Tuning an antibody Fv against a CGGC domain protein

The target is a CGGC domain-containing protein from Methanococcales.

Target sequence: MTKVAILRCDSAAKTCPAVGCVTAALNKKDTFKDYDNVELVTIITCGGCPGRLGLNQIKQLIEKHGVEVVHFATCMSALKPKCIYAEELKEEVEKMGAKVVIGSHF

Starting Fv, numbered sequentially along each chain: VH: EVQLVESGGGLVQPGGSLRLSCAASGYTLGSQLIHWVRQAPGKGLEWVGYNRFSSGETNYNEKFKGRFTISSDKSKNTAYLQMNSLRAEDTAVYYCSRHDLYDYLDYWGQGTLVTVSS VL: DIQMTQSPSSLSASVGDRVTITCRASQAVDYSLAWYQQKPGKAPKLLIYSASNLGTGVPSRFSGSGSGTDFTLTISSLQPEDFATYYCQEDYSNSPTFGQGTKVEIK

All structures and binding changes here are computed predictions, not measurements.

The first step is heavy-chain Y102L, in CDR-H3. The tyrosine hydrogen bonds to target K59 and rests against both that lysine and target M96. Versus the starting design, Y102L is predicted to bind better, and it becomes the running best. The leucine gives up K59 and settles against target L55 and M96, while heavy-chain L101 loses touch with target L89. A compact, greasy side chain probably suits this nonpolar patch well enough to outweigh the lost hydrogen bond.

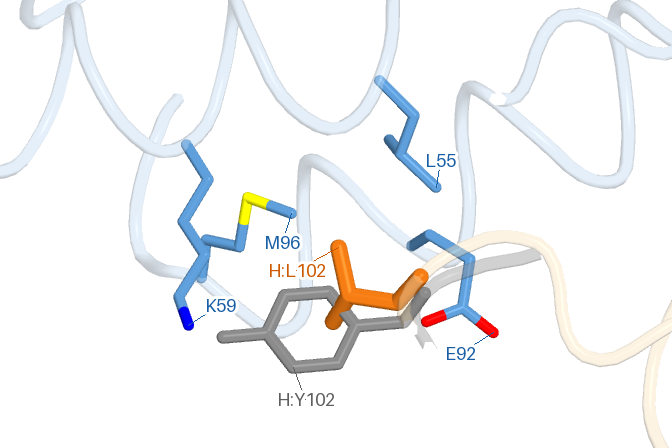
Heavy-chain Y102L beside target L55, K59, E92 and M96, with the old side chain in gray, the new one in orange and target residues in blue. The close-ups each come from a single predicted structure, whose polar contacts are dashed; the discussion ignores those that don't recur across predictions.

Next comes heavy-chain D106Y + light-chain N94V. The aspartate forms a salt bridge with target R52, and the asparagine, in CDR-L3, brushes target P81, K82 and I84. Were the binder to take on both swaps, the predicted result would be a large loss of binding. The variant cannot be placed on the target with confidence. Removing the arginine's charge partner is a plausible cause, though the two swaps cannot be judged separately.

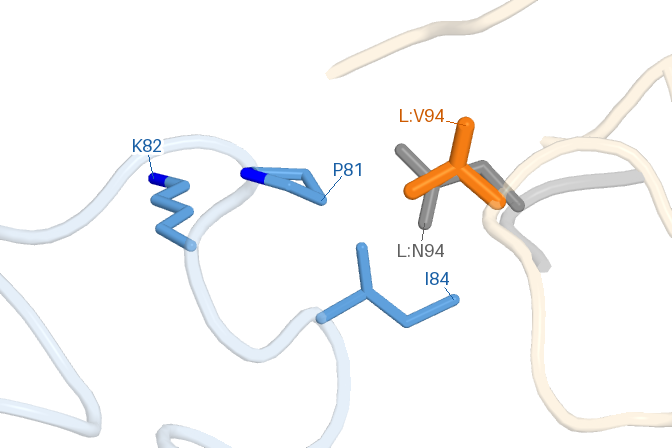
Light-chain N94V with target P81, K82 and I84.

Light-chain D30S changes a CDR-L1 aspartate that hydrogen bonds to target S11 and forms a salt bridge with target K14. The model suggests that D30S leaves affinity lower than before, so the aspartate stays. Serine only grazes target D10, S11 and K14, and light-chain D91 loses its contact with target P50. The likely lesson is that the lysine favors a negative charge nearby, which a short, neutral side chain cannot supply.

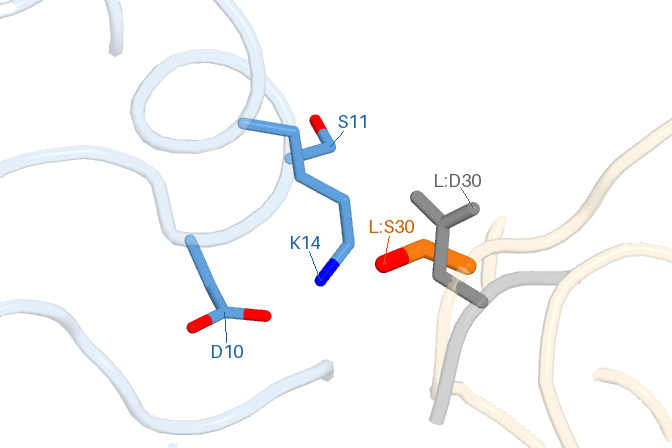
Light-chain D30S with target D10, S11 and K14.

The next step is light-chain S50M + D91Y. S50, in CDR-L2, lies at the fringe of target G47, G48, C49 and L53. D91, in CDR-L3, sits against target C49 and P50 and hydrogen bonds through its backbone to target Y85. This variant is one to drop, with far worse predicted binding. No reliable binding arrangement emerges. Both replacements are bigger, so either could be crowding the target loop that runs from G47 to P50.

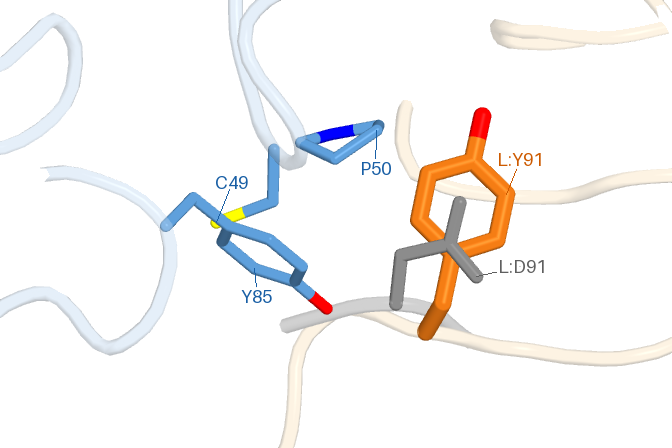
Light-chain D91Y with target C49, P50 and Y85.

Heavy-chain S31M alters a CDR-H1 serine that nestles against target E87 and E91, hydrogen bonding to E91 through both side chain and backbone. S31M is expected to lower affinity sharply and is left behind. The model cannot settle on a bound structure for it. Methionine lacks the hydroxyl and needs more room, which probably makes it a poor match for a close, polar contact with an acidic helix.

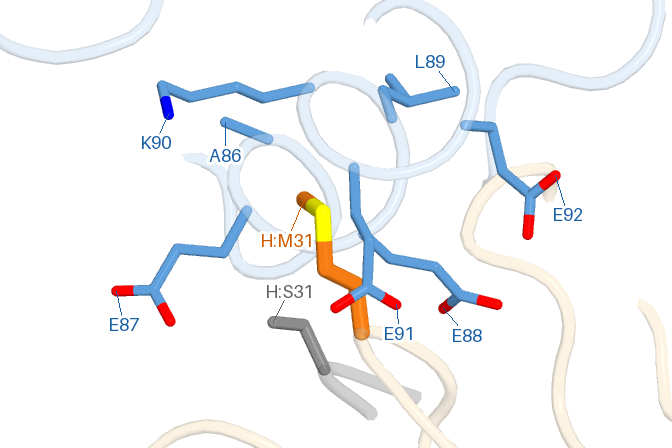
Heavy-chain S31M laid onto the earlier design's pose, alongside target residues A86 through E92.

Light-chain D91L returns to the aspartate that lies against target C49 and P50, with its backbone bonded to target Y85. Versus the running best, D91L binds better in the prediction and is carried forward. Leucine keeps only the C49 contact, while heavy-chain L101 regains target L89. The contacts alone do not clearly explain the gain. One possibility is that burying a charge beside cysteine and proline is costly, and leucine avoids that cost.

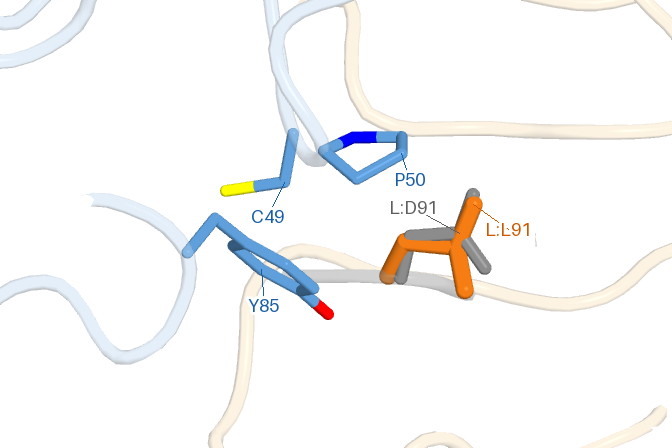
Light-chain D91L with target C49, P50 and Y85.

Heavy-chain H99P replaces a histidine at the start of CDR-H3 that leans on target P50 and R52 and hydrogen bonds to the arginine. Adopting it would bring a large loss of modelled binding, so the histidine remains. Proline makes only glancing contact with target R52 and E88, and the backbone of heavy-chain L105 loses its own hydrogen bond to that arginine. This second loss suggests that the rigid proline disturbs the shape of the loop as well as removing a useful side chain.

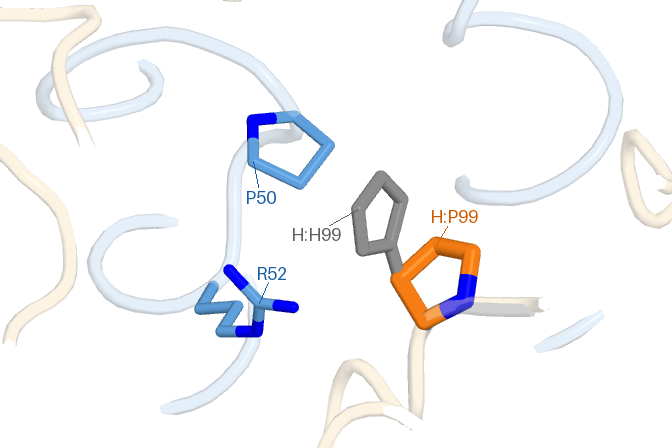
Heavy-chain H99P with target P50 and R52.

Light-chain Y31F + Y49R changes two tyrosines. Y31, in CDR-L1, skims target D10 and G47, while the framework residue Y49 lies against target R52 and L53. The model suggests that the pair leaves affinity far lower than before, and neither swap is kept. There is no trustworthy structure to inspect. An arginine placed beside target R52 could well repel it, but a cost from Y31F cannot be excluded.

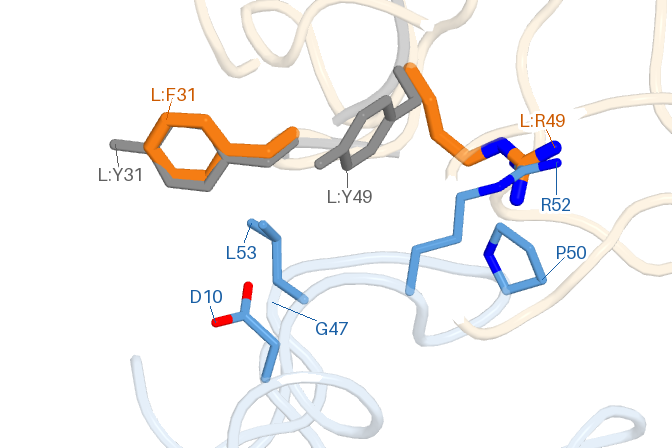
Light-chain Y31F + Y49R laid onto the earlier design's pose, with target D10, G47, P50, R52 and L53.

Heavy-chain D106E + light-chain S32E puts a glutamate in each chain. D106 pairs with the charge of target R52, and S32 touches target C49 and hydrogen bonds to its backbone. The variant is a drop, computed to bind far worse, and its position on the target is uncertain. Glutamate keeps the charge at heavy-chain 106, but its extra length may spoil the salt bridge. It may also be too large and too charged for the serine's place against the target loop.

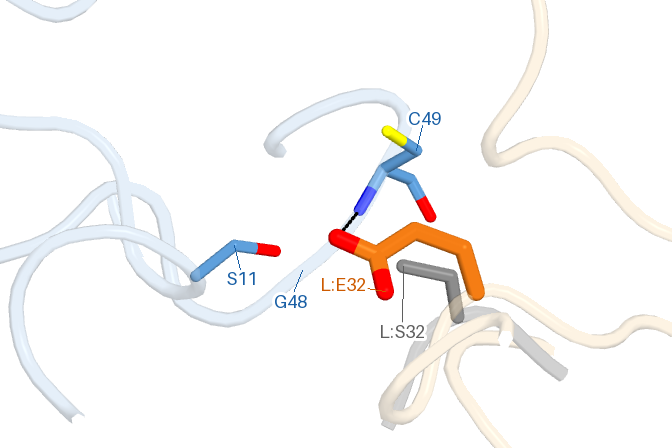
Light-chain S32E with target S11, G48 and C49.

Back in CDR-H1, the next step is heavy-chain G30R + S31N. The glycine hardly reaches target E91, while the serine hydrogen bonds to E91 and touches both it and target E87. These swaps are expected to leave affinity about the same, and the running best stands. Asparagine preserves the hydrogen bonds, and arginine lies along target E91 but close to the like charge of target K95. In heavy-chain CDR-H3, H99 loses its hydrogen bond to target R52, L101 loses target L55, and L102 trades target M96 for E92. Gains and losses may simply cancel. Set beside S31M, this hints that position 31 needs a small hydrogen-bonding side chain.

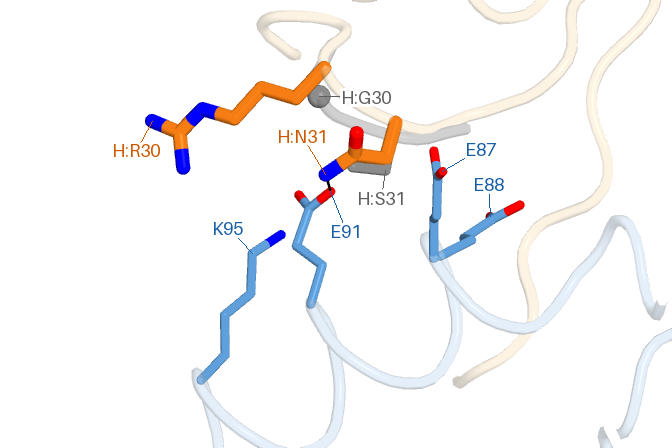
Heavy-chain G30R + S31N with target E87, E88, E91 and K95.

Heavy-chain Y104L + light-chain Y31N follows. Y104, in CDR-H3, rests on target R52 and N56 and hydrogen bonds to N56, while Y31 has only faint contact with target D10 and G47. Versus the running best, the pair is predicted to bind better, and both swaps are kept. Leucine holds on to target R52 but lets go of N56, and asparagine adds a hydrogen bond to the backbone of target G47. Heavy-chain Y27 gains a hydrogen bond to target E92, heavy-chain Q32 loses one to target E91, and light-chain S50 slips off target L53. Smaller side chains may let the loops seat more comfortably, though the credit belongs to the pair.

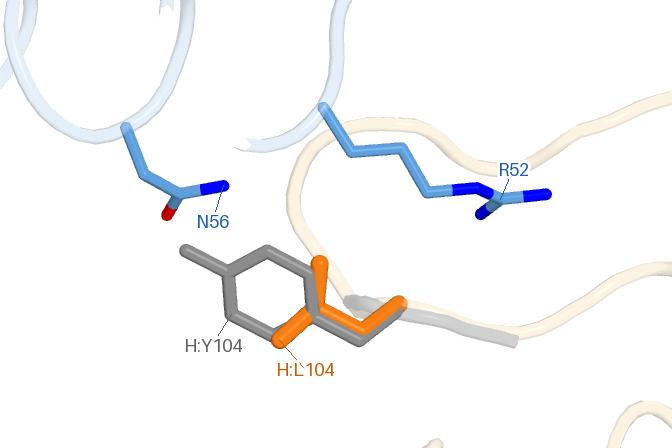
Heavy-chain Y104L with target R52 and N56.

Next is heavy-chain L101I + light-chain N31T. L101 is tucked among target P50, R52, L55, E88 and L89, with a backbone hydrogen bond to target N56, and N31 bonds to the backbone of target G47. Were the binder to take on these swaps, predicted binding would hardly change, so they are not adopted. Isoleucine touches the same pocket residues, and the N56 bond passes to heavy-chain L102. Threonine loses the G47 bond. Heavy-chain Q32 recovers its bond to target E91, while light-chain L91 and N94 lose their links to target Y85 and P81, respectively. The pocket seems to accept another hydrophobic side chain of the same size.

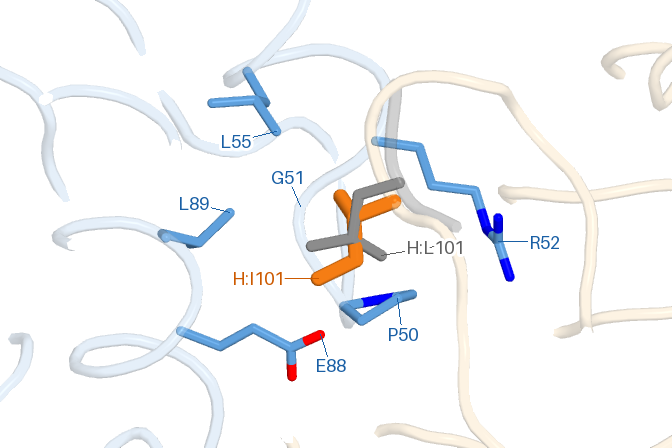
Heavy-chain L101I with target P50, R52, L55, E88 and L89.

Heavy-chain H99T + light-chain L91Y changes two residues beside the same target loop. H99 touches target P50 and hydrogen bonds to target R52. L91 touches target C49, and in the running best its backbone again bonds to target Y85. The model puts affinity far lower than before, so the pair is discarded. No dependable complex is predicted. Both variants with tyrosine at light-chain 91 fare badly, which suggests the ring is too bulky, but each carries a second swap that could be responsible.

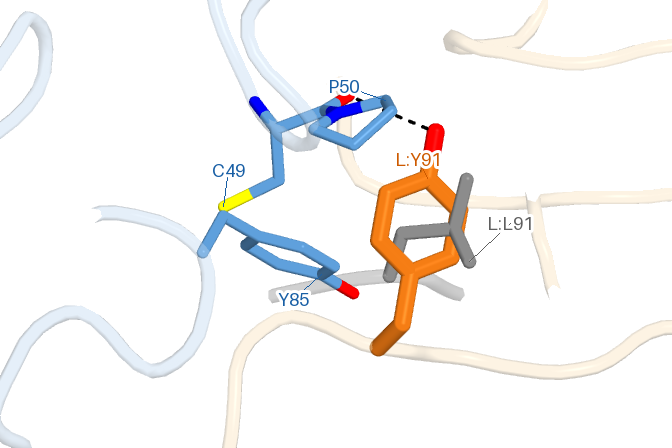
Light-chain L91Y with target C49, P50 and Y85.

In heavy-chain L104S + light-chain Y92L, the outgoing leucine lies against target R52, and the CDR-L3 tyrosine just reaches target S11 and C49. This variant is dropped, as it is predicted to bind far worse. Its contacts cannot be read with any confidence. Serine may be too small and polar to cover the hydrocarbon stem of the arginine, although this step does not isolate that swap.

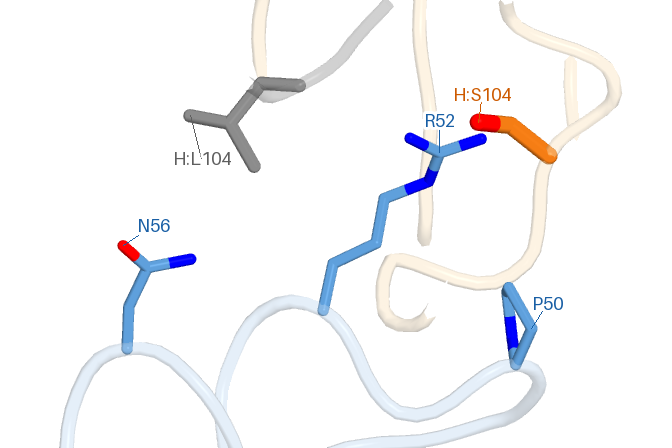
Heavy-chain L104S laid onto the earlier design's pose, with target P50, R52 and N56.

Light-chain N31D + Y92L combines the same CDR-L3 swap with one in CDR-L1. N31 hydrogen bonds to the backbone of target G47, and Y92 lightly touches target S11 and C49. Together they are expected to raise affinity, and the variant becomes the running best. Aspartate gives up G47 and forms a salt bridge with target K14, despite sitting against the like-charged target D10. L92 remains at the margin. Light-chain D30 and S50 pick up contact with target S11 and L53, respectively, and light-chain L91 loses its bond to target Y85. The new salt bridge is a plausible source of the gain, though neither swap is tested alone. That Y92L is tolerated here also points to heavy-chain L104S as the likelier problem in the previous step.

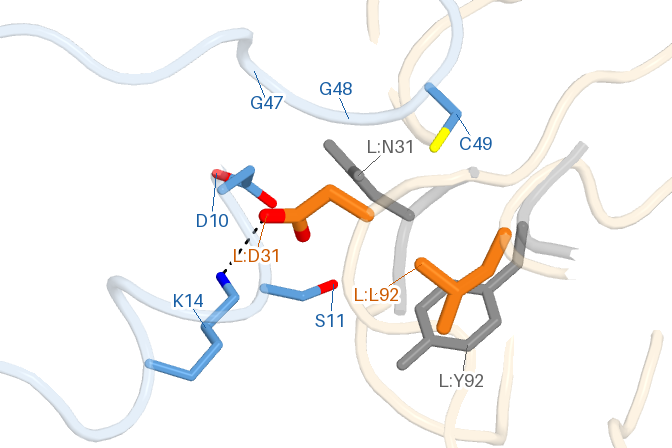
Light-chain N31D + Y92L with target D10, S11, K14, G47, G48 and C49.

Heavy-chain L101T + light-chain N53A changes the leucine surrounded by target P50, R52, L55, E88 and L89, along with a CDR-L2 asparagine that rests on target L53. Versus the running best, the pair binds worse in the model and is not kept. Threonine retains target P50, R52 and the backbone bond to N56, but no longer reaches L55, E88 or L89. Alanine makes no lasting contact. Heavy-chain Y27 loses its bond to target K95, while the backbones of heavy-chain L102 and light-chain L91 gain bonds to target N56 and Y85, respectively. Those additions apparently cannot repay the packing lost by shortening both side chains.

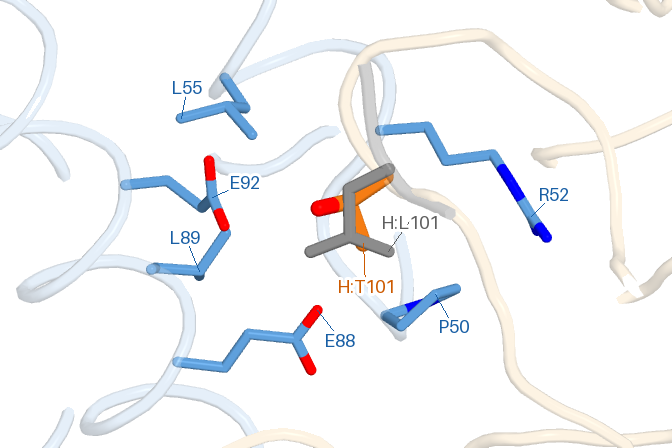
Heavy-chain L101T with target P50, R52, L55, E88, L89 and E92.

The best design overall carries heavy-chain Y102L + Y104L and light-chain Y31D + D91L + Y92L, with light-chain 31 reaching aspartate by way of asparagine. It is predicted to bind far better than the start, and its interface is modelled with confidence.

Final Fv: VH: EVQLVESGGGLVQPGGSLRLSCAASGYTLGSQLIHWVRQAPGKGLEWVGYNRFSSGETNYNEKFKGRFTISSDKSKNTAYLQMNSLRAEDTAVYYCSRHDLLDLLDYWGQGTLVTVSS VL: DIQMTQSPSSLSASVGDRVTITCRASQAVDDSLAWYQQKPGKAPKLLIYSASNLGTGVPSRFSGSGSGTDFTLTISSLQPEDFATYYCQELLSNSPTFGQGTKVEIK

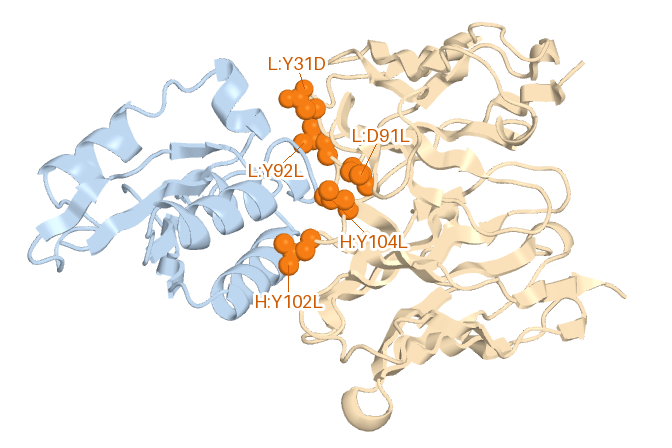
The whole final complex, with the target in pale blue, the binder in pale orange and side chains that differ from the start as orange spheres.

The predictions favor a binder that surrounds target R52 and covers the nonpolar surface beside it. That means aspartate at heavy-chain 106 for the salt bridge, a backbone hydrogen bond from heavy-chain L105, and heavy-chain L104 and light-chain Y49 against the arginine, with heavy-chain H99 on neighboring target P50. Heavy-chain 101 does best with leucine or isoleucine in its pocket, and leucine also suits heavy-chain 102 and light-chain 91.

Around that core, the predictions favor polar partners. Aspartates at light-chain 30 and 31 face target K14, a serine at light-chain 32 meets the backbone of target C49, and serine or asparagine at heavy-chain 31 bonds to target E91. Heavy-chain Y27, L33, Y50 and R52 also hold the target stretch from I84 to K95, though no step tests them.

The clearest things to avoid are proline at heavy-chain 99, methionine at heavy-chain 31 and loss of the acid at light-chain 30. With less certainty, since the evidence comes from paired swaps, the predictions also disfavor bulkier side chains against the target's G47 to P50 loop, a positive charge beside target R52, replacing heavy-chain D106, and small polar residues at heavy-chain 101 or 104.